# Designing a nanobody against a bacterial DUF3363 protein

The target is a bacterial protein containing DUF3363, a domain of unknown function. The sequence used here may cover just one domain of it.

Target sequence: MALRPCNRELAQAAKDIAADTGLAHRPVADGQRVAGIYRRSVMLASGRYTMLDDGMGFSLVPWKPVIEQRLGQQLAATVRGGGVSWEIGRQRGPAVG

The binder is a nanobody, the single variable domain of a heavy-chain antibody.

Starting design: EVQLVESGGGLVQPGGSLRLSCTTSTSLDFIYNMGWYRQAPGKQRELVASINLAGNTNYADSMKGRFTISRDNARNTVFLEMNNLTTEDTAVYYCNAKLAYGRGSLEDYWGQGTQVTVSS

Residues are numbered sequentially along each chain, without an antibody numbering scheme. Nothing here has been tested at the bench: all structures and effects on binding are computed.

The site combines target strands, including R33 to I37 and the stretch around Q74, with loops carrying R26, D54 to M56 and R90 to V96. Initially, the binder's CDR1 meets target I37, D54, G55, Q74 and R92 to P94. CDR2 meets target R26, R33 to A35, D54, M56 and Q74, while CDR3 reaches target I37 and P94.

Each mutant is compared with the working design, the best so far. Changes always refer to binder residues.

## I31T/L106M

Binder I31 in CDR1 grazes target Q74, and L106 in CDR3 grazes target R39. The mutant scores far below the starting design and is dropped. The model cannot place it confidently on the target, and such light original contacts do not explain why.

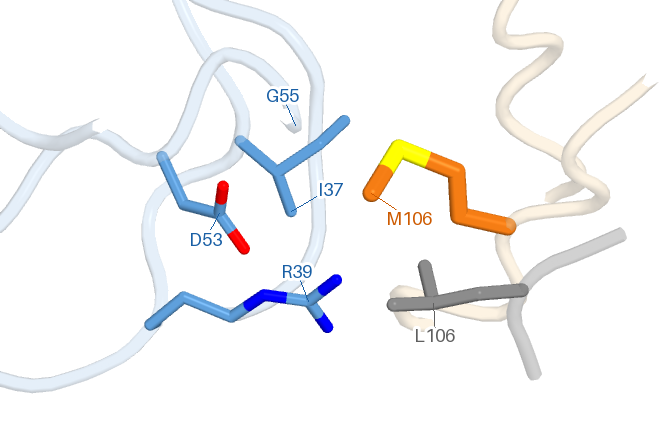
L106M near target I37, R39, D53 and G55, with the old side chain gray, the new one orange and target residues blue. Here and below, any dashes link polar atoms that lie close in one sampled model; only those that persist from model to model count as bonds in the text.

## F30Y/N52P

Binder F30 in CDR1 lies against target R92, G93 and P94. N52 in CDR2 hydrogen-bonds to target D54 and contacts M56. Computed binding drops sharply, with no reliable pose. Proline cannot donate that hydrogen bond and restricts the backbone, making it a plausible cause, though the tyrosine may contribute.

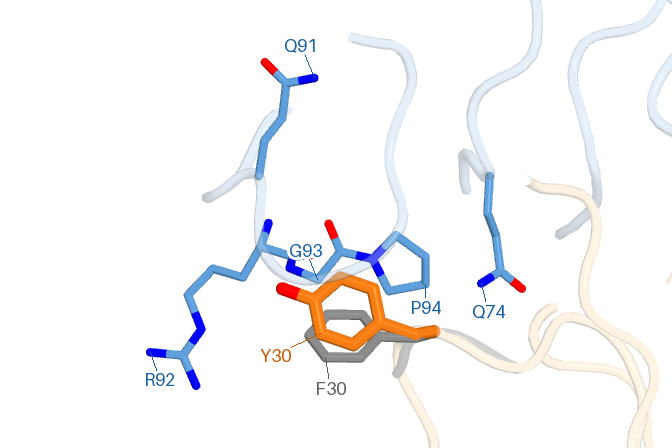
F30Y, overlaid on the earlier pose, with target Q74 and Q91 to P94.

## I51M/Y101Q

Binder I51 in CDR2 brushes target M56, while Y101 in CDR3 rests on target P94. This pair is a far poorer predicted binder, and its placement is uncertain. Glutamine gives up an aromatic contact and methionine might disturb the support under CDR2, but their effects cannot be separated here.

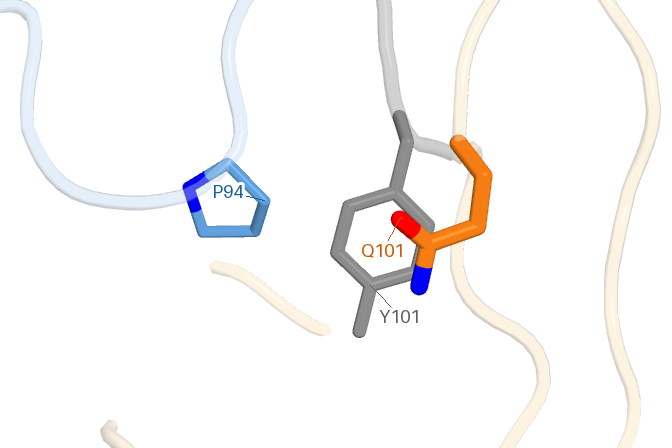
Y101Q, overlaid on the earlier pose, with target P94.

## E107Y

Binder E107 in CDR3 has no consistent contact with the target. The mutant outperforms the starting design in silico and becomes the working design. The tyrosine has no lasting contact either, so the gain may be indirect, perhaps through the shape or charge of CDR3.

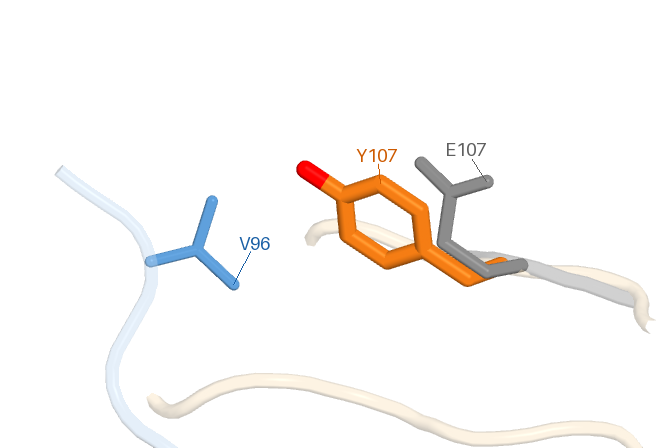
E107Y with target V96.

## N56T

Binder N56 in CDR2 hydrogen-bonds to the backbone of target R33. Predicted binding is essentially unchanged, and the change is not kept. Threonine only skims target M56, and the bond from binder T57 to target R26 also disappears. These two bonds seem dispensable in this setting.

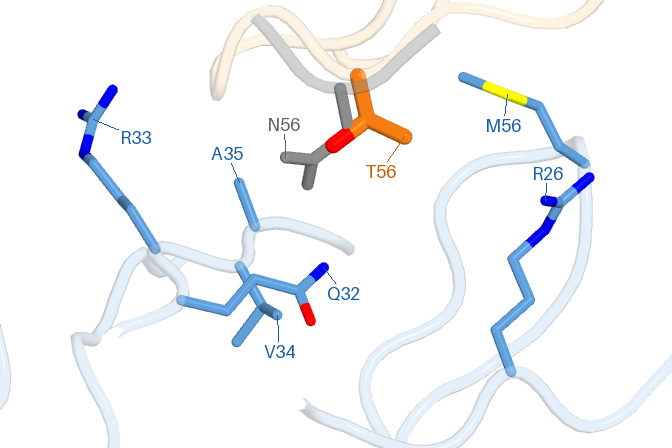
N56T with target R26, Q32 to A35 and M56.

## N52H/L53V

In CDR2, binder N52 bonds to target D54, and L53 leans on target Q74. The mutant is predicted to bind much worse, and no dependable complex emerges. Histidine may be too bulky to reproduce the bond, or valine too short to replace leucine. Both mutants that replace N52 have lost their pose, although each carries a second change.

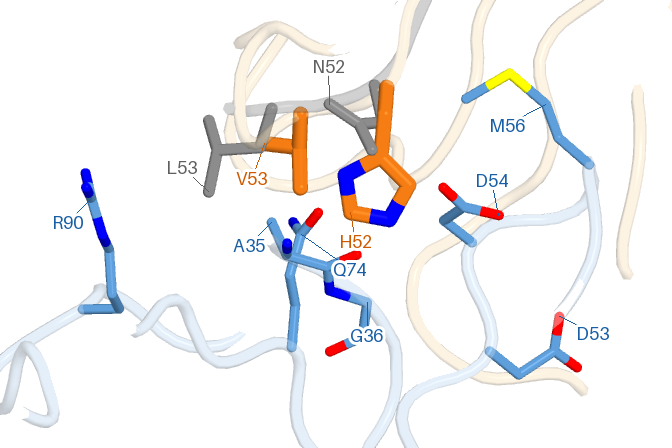
N52H/L53V, overlaid on the earlier pose, with target A35, G36, D53, D54, M56, Q74 and R90.

## Y101G

In the working design, binder Y101 in CDR3 now lies against target V96. Computed binding goes down, so tyrosine stays. Glycine hardly reaches V96, and despite new contacts elsewhere, binder D29 loses its backbone bond to target Q74. Reduced packing or a looser CDR3 may be the cost in this background.

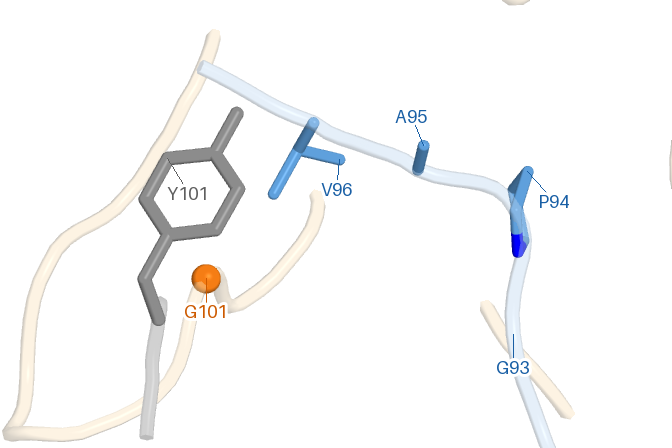
Y101G with target G93 to V96.

## F30Y/L53N

Binder F30 covers target R92 to P94, and L53 contacts target Q74. The mutant scores below the working design. Y30 retains only R92, while N53 keeps Q74 and adds a hydrogen bond to it. That bond apparently does not offset what the pair gives up in nonpolar packing.

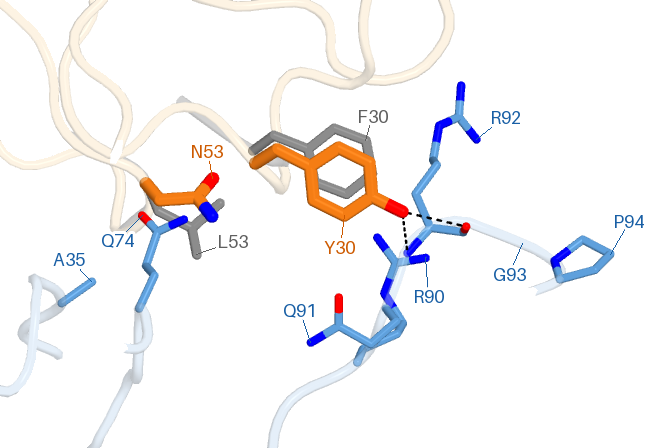
F30Y/L53N with target A35, Q74 and R90 to P94.

## L106V

Binder L106 in CDR3 makes no persistent target contact at this stage. The valine mutant is a better predicted binder and is carried forward alongside E107Y.

V106 only brushes target I37, but CDR1 contacts shift. Binder Y32 leaves target Q74 and gains hydrogen bonds to the side chain and backbone of target D53. Binder I31 replaces D29 in making a backbone bond to target Q74. The smaller side chain may let the neighboring loops settle more favorably.

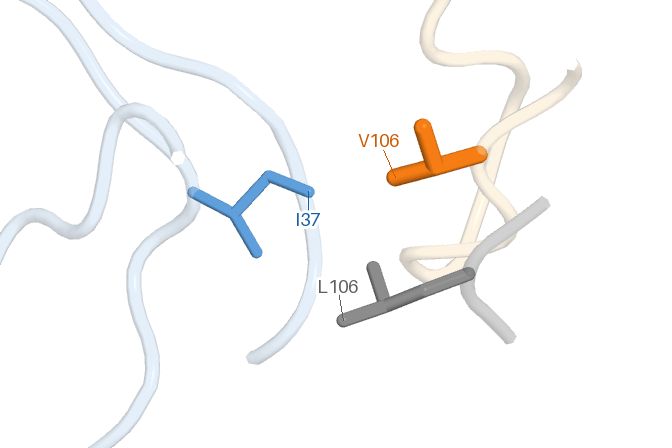
L106V with target I37.

## Y32I/N56Q

Binder Y32 in CDR1 contacts target I37 and D53 to G55, hydrogen-bonding to D53 and G55. N56 bonds to the backbone of target R33. Together the changes underperform in silico and are discarded.

I32 contacts target A35, G36, D54 and Q74, while Q56 touches target V34 and bonds to the A35 backbone. Binder N52 and N58 both lose target M56. The altered packing may be responsible, but neither change is isolated.

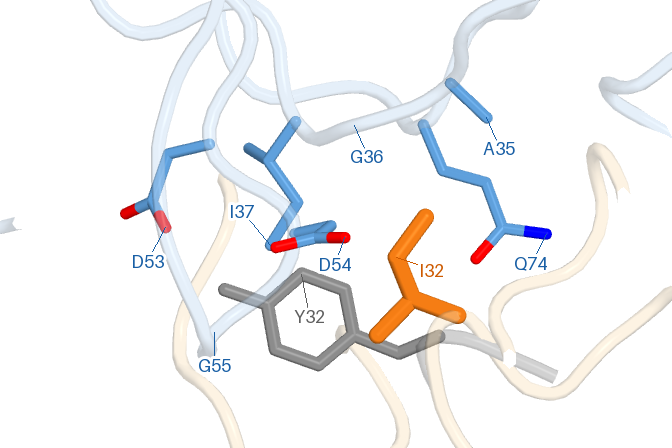
Y32I with target A35 to I37, D53 to G55 and Q74.

## Y32L/S50N

Binder Y32 again starts with its hydrogen bonds to target D53 and G55, while S50 in CDR2 has only a glancing contact with target M56. Computed binding goes up, and both changes join the working design.

L32 gives up those bonds and nestles against target G36, I37, D54 and Q74. N50 now packs against target M56, and the backbone of binder G104 gains a bond to target R39. Either leucine's fit or asparagine's longer reach could explain the gain.

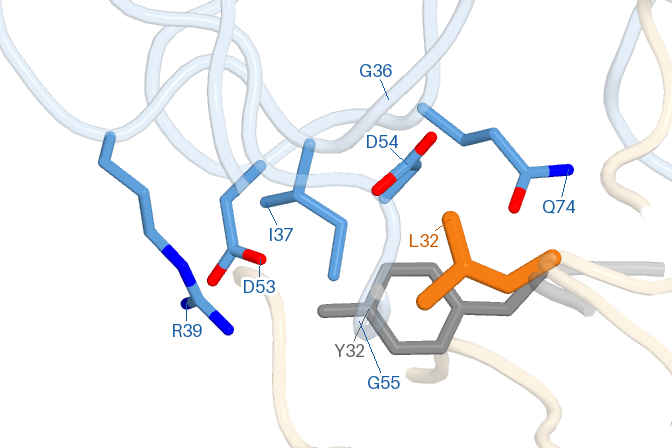
Y32L with target G36, I37, R39, D53 to G55 and Q74.

## A100P/G104K

In CDR3, binder A100 contacts target I37, and the G104 backbone hydrogen-bonds to target R39 and the backbone of G72. The mutant is predicted to bind worse. P100 keeps I37, but K104 loses both bonds and scarcely reaches R39. Lysine may disfavor a backbone shape open to glycine, and it brings positive charge near an arginine. Proline could also strain the loop.

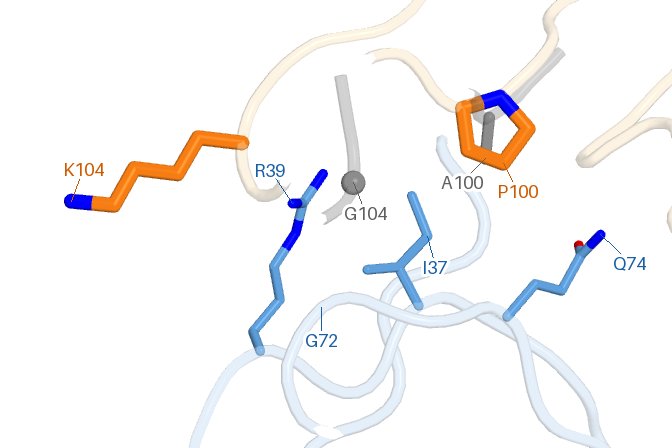
A100P/G104K with target I37, R39, G72 and Q74.

## I31P/N56F

Binder I31 lightly touches target Q74, and N56 bonds to the target R33 backbone. This mutant is a poorer predicted binder, and its pose shifts.

P31 grazes target A35 and Q74, F56 lies against target R26, and binder F30 picks up target Q74 to A76. CDR2 loses contacts with target R26, R33 and Q74 through T57, A54 and L53, respectively. A stiffer CDR1 or a bulky ring in CDR2 could drive the movement.

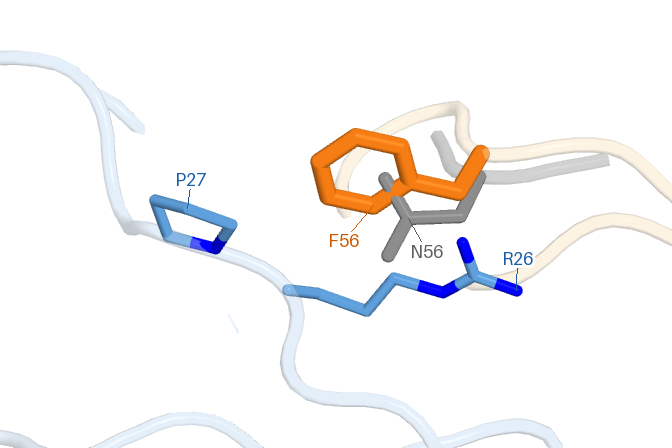
N56F, with the old binder overlaid on the new pose, beside target R26 and P27.

## L32F

Binder L32 sits against target G36, I37, D54 and Q74. With phenylalanine, the design underperforms in silico. The ring keeps all of these but G36, and binder N33 loses target M56. A flat ring may fit less snugly than leucine, with no polar group to compensate.

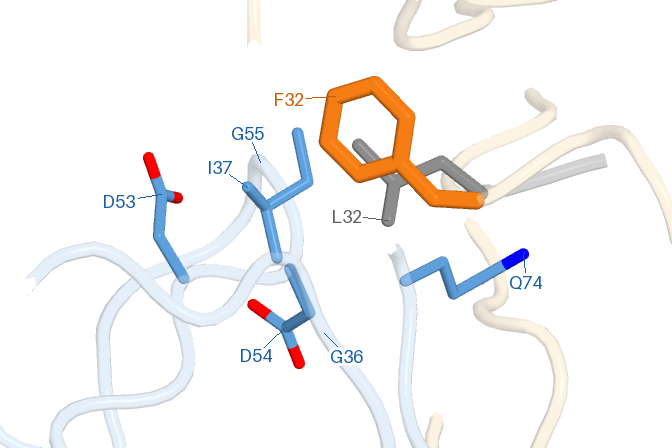
L32F with target G36, I37, D53 to G55 and Q74.

## L32Y

This change takes the same leucine, against target G36, I37, D54 and Q74, back to tyrosine while retaining N50. The mutant scores about level with the working design, which keeps L32.

Tyrosine recovers its hydrogen bonds to target D53 and G55, which may explain why it is tolerated where phenylalanine is not. Since leucine and tyrosine perform alike here, S50N probably supplies most of the earlier gain from Y32L/S50N.

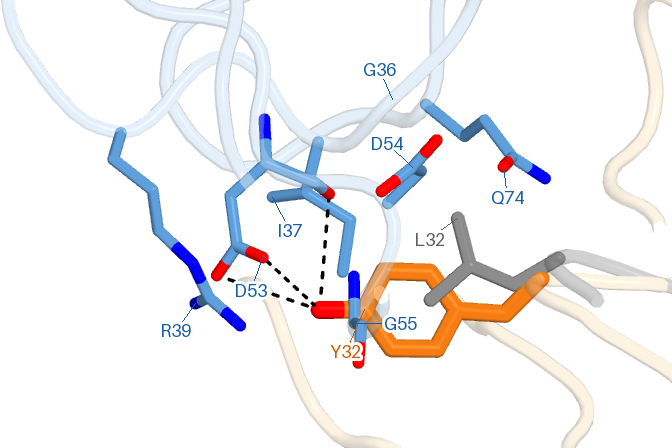
L32Y with target G36, I37, R39, D53 to G55 and Q74.

## I51R

Binder I51 in CDR2 makes only slight contact with target M56. Computed binding falls steeply. Arginine finds no stable partner on the target, binder N33 and N58 lose target M56, and T57 loses its bond to target R26. This position usually faces a nanobody's core, so a long, charged side chain may distort CDR2.

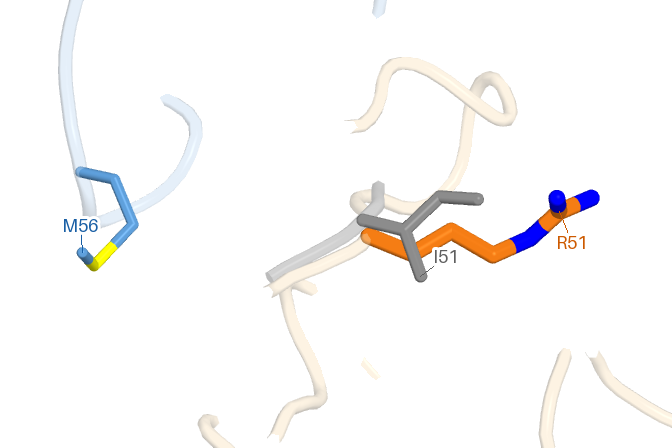
I51R with target M56.

## Y101G in the Y32L/S50N background

Binder Y101 still rests on target V96, but the working design has acquired L106V and Y32L/S50N since glycine was last tried. This time predicted binding holds steady, and the change is not adopted. G101 again barely reaches V96, while binder T26 gains target P94 and F30 gains target Q91. These contacts may compensate, illustrating how a change can depend on its background.

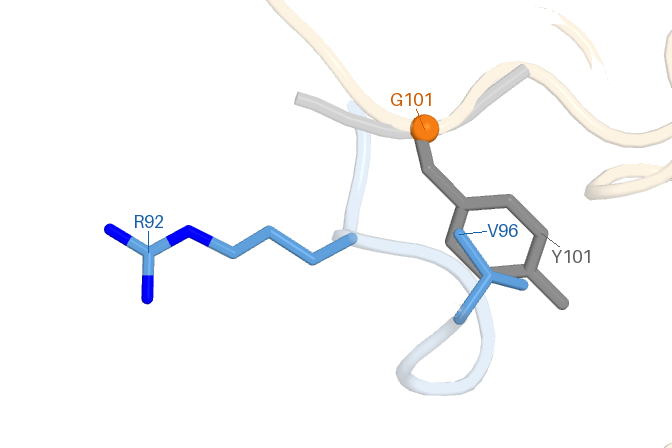
Y101G with target R92 and V96.

## Y101Q

Glutamine now replaces the tyrosine that contacts target V96, with no accompanying change. The mutant is a comparable predicted binder, and the working design stands. Q101 makes no regular target contact, so the ring appears unnecessary here. This casts suspicion on I51M in the earlier I51M/Y101Q pair, though the backgrounds differ.

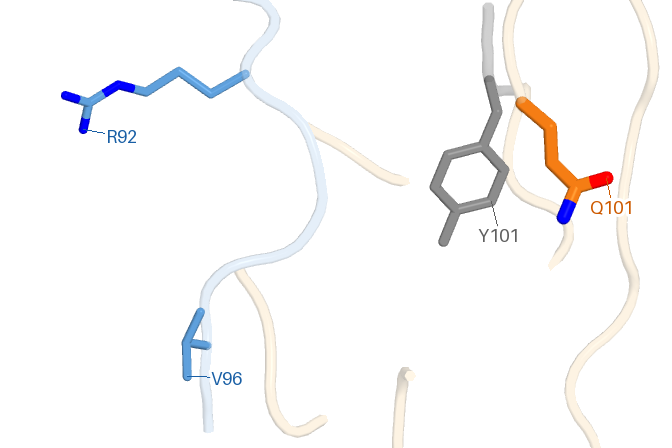
Y101Q with target R92 and V96.

## L53D

Binder L53 in CDR2 lies against target A35 and Q74. The mutant scores far below the working design, and the model finds no convincing placement for it. Aspartate probably loses nonpolar packing and pays to shed water, despite the target arginines nearby. The valine and asparagine mutants are consistent with a preference for leucine, although both carry other changes.

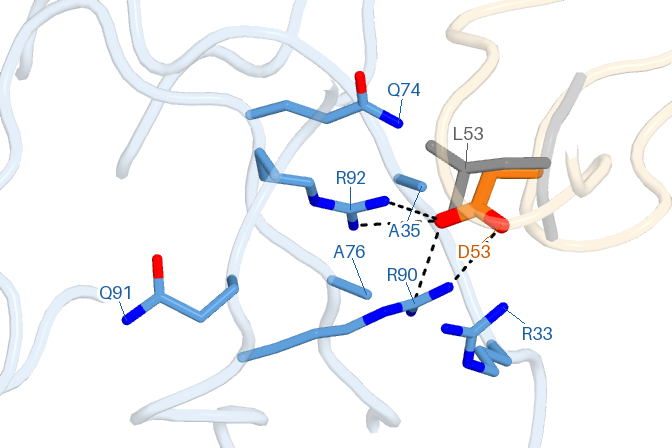
L53D with target R33, A35, Q74, A76 and R90 to R92.

## The final design

The best design overall carries Y32L/S50N/L106V/E107Y. It is predicted to bind far better than the starting design, with a confidently modelled interface.

Final sequence: EVQLVESGGGLVQPGGSLRLSCTTSTSLDFILNMGWYRQAPGKQRELVANINLAGNTNYADSMKGRFTISRDNARNTVFLEMNNLTTEDTAVYYCNAKLAYGRGSVYDYWGQGTQVTVSS

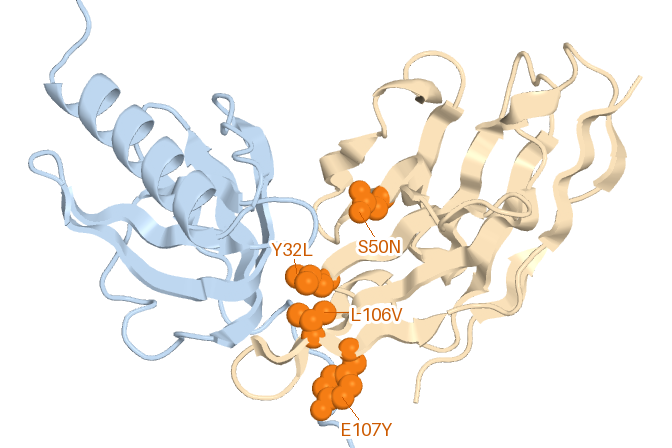
The final complex, with the target pale blue, the binder pale orange and side chains that differ from the start as orange spheres.

## What this target wants from a binder

The predictions favor nonpolar packing along the target's strands, with compact polar residues facing its D54 to M56 loop. Binder position 32 suits leucine against target G36 and I37, or tyrosine bonding to target D53 and G55. Position 53 favors leucine against target A35 and Q74, and position 50 appears to prefer asparagine against target M56.

Binder N52 bonding to target D54, F30 covering target R92 to P94, and G104 bonding to target R39 and G72 all look worth preserving, though each is changed only in pairs. Binder N33 also bonds to the target D54 backbone, but is never varied.

Away from the main contacts, the predictions favor binder V106 and Y107, probably for indirect reasons. Position 101 tolerates glycine or glutamine in the final background, and position 56 accepts threonine in an earlier one. The clearest things to avoid are arginine at binder position 51 and aspartate at 53, followed by phenylalanine at 32. Every mutant that introduces proline also scores lower, though always with another change alongside it.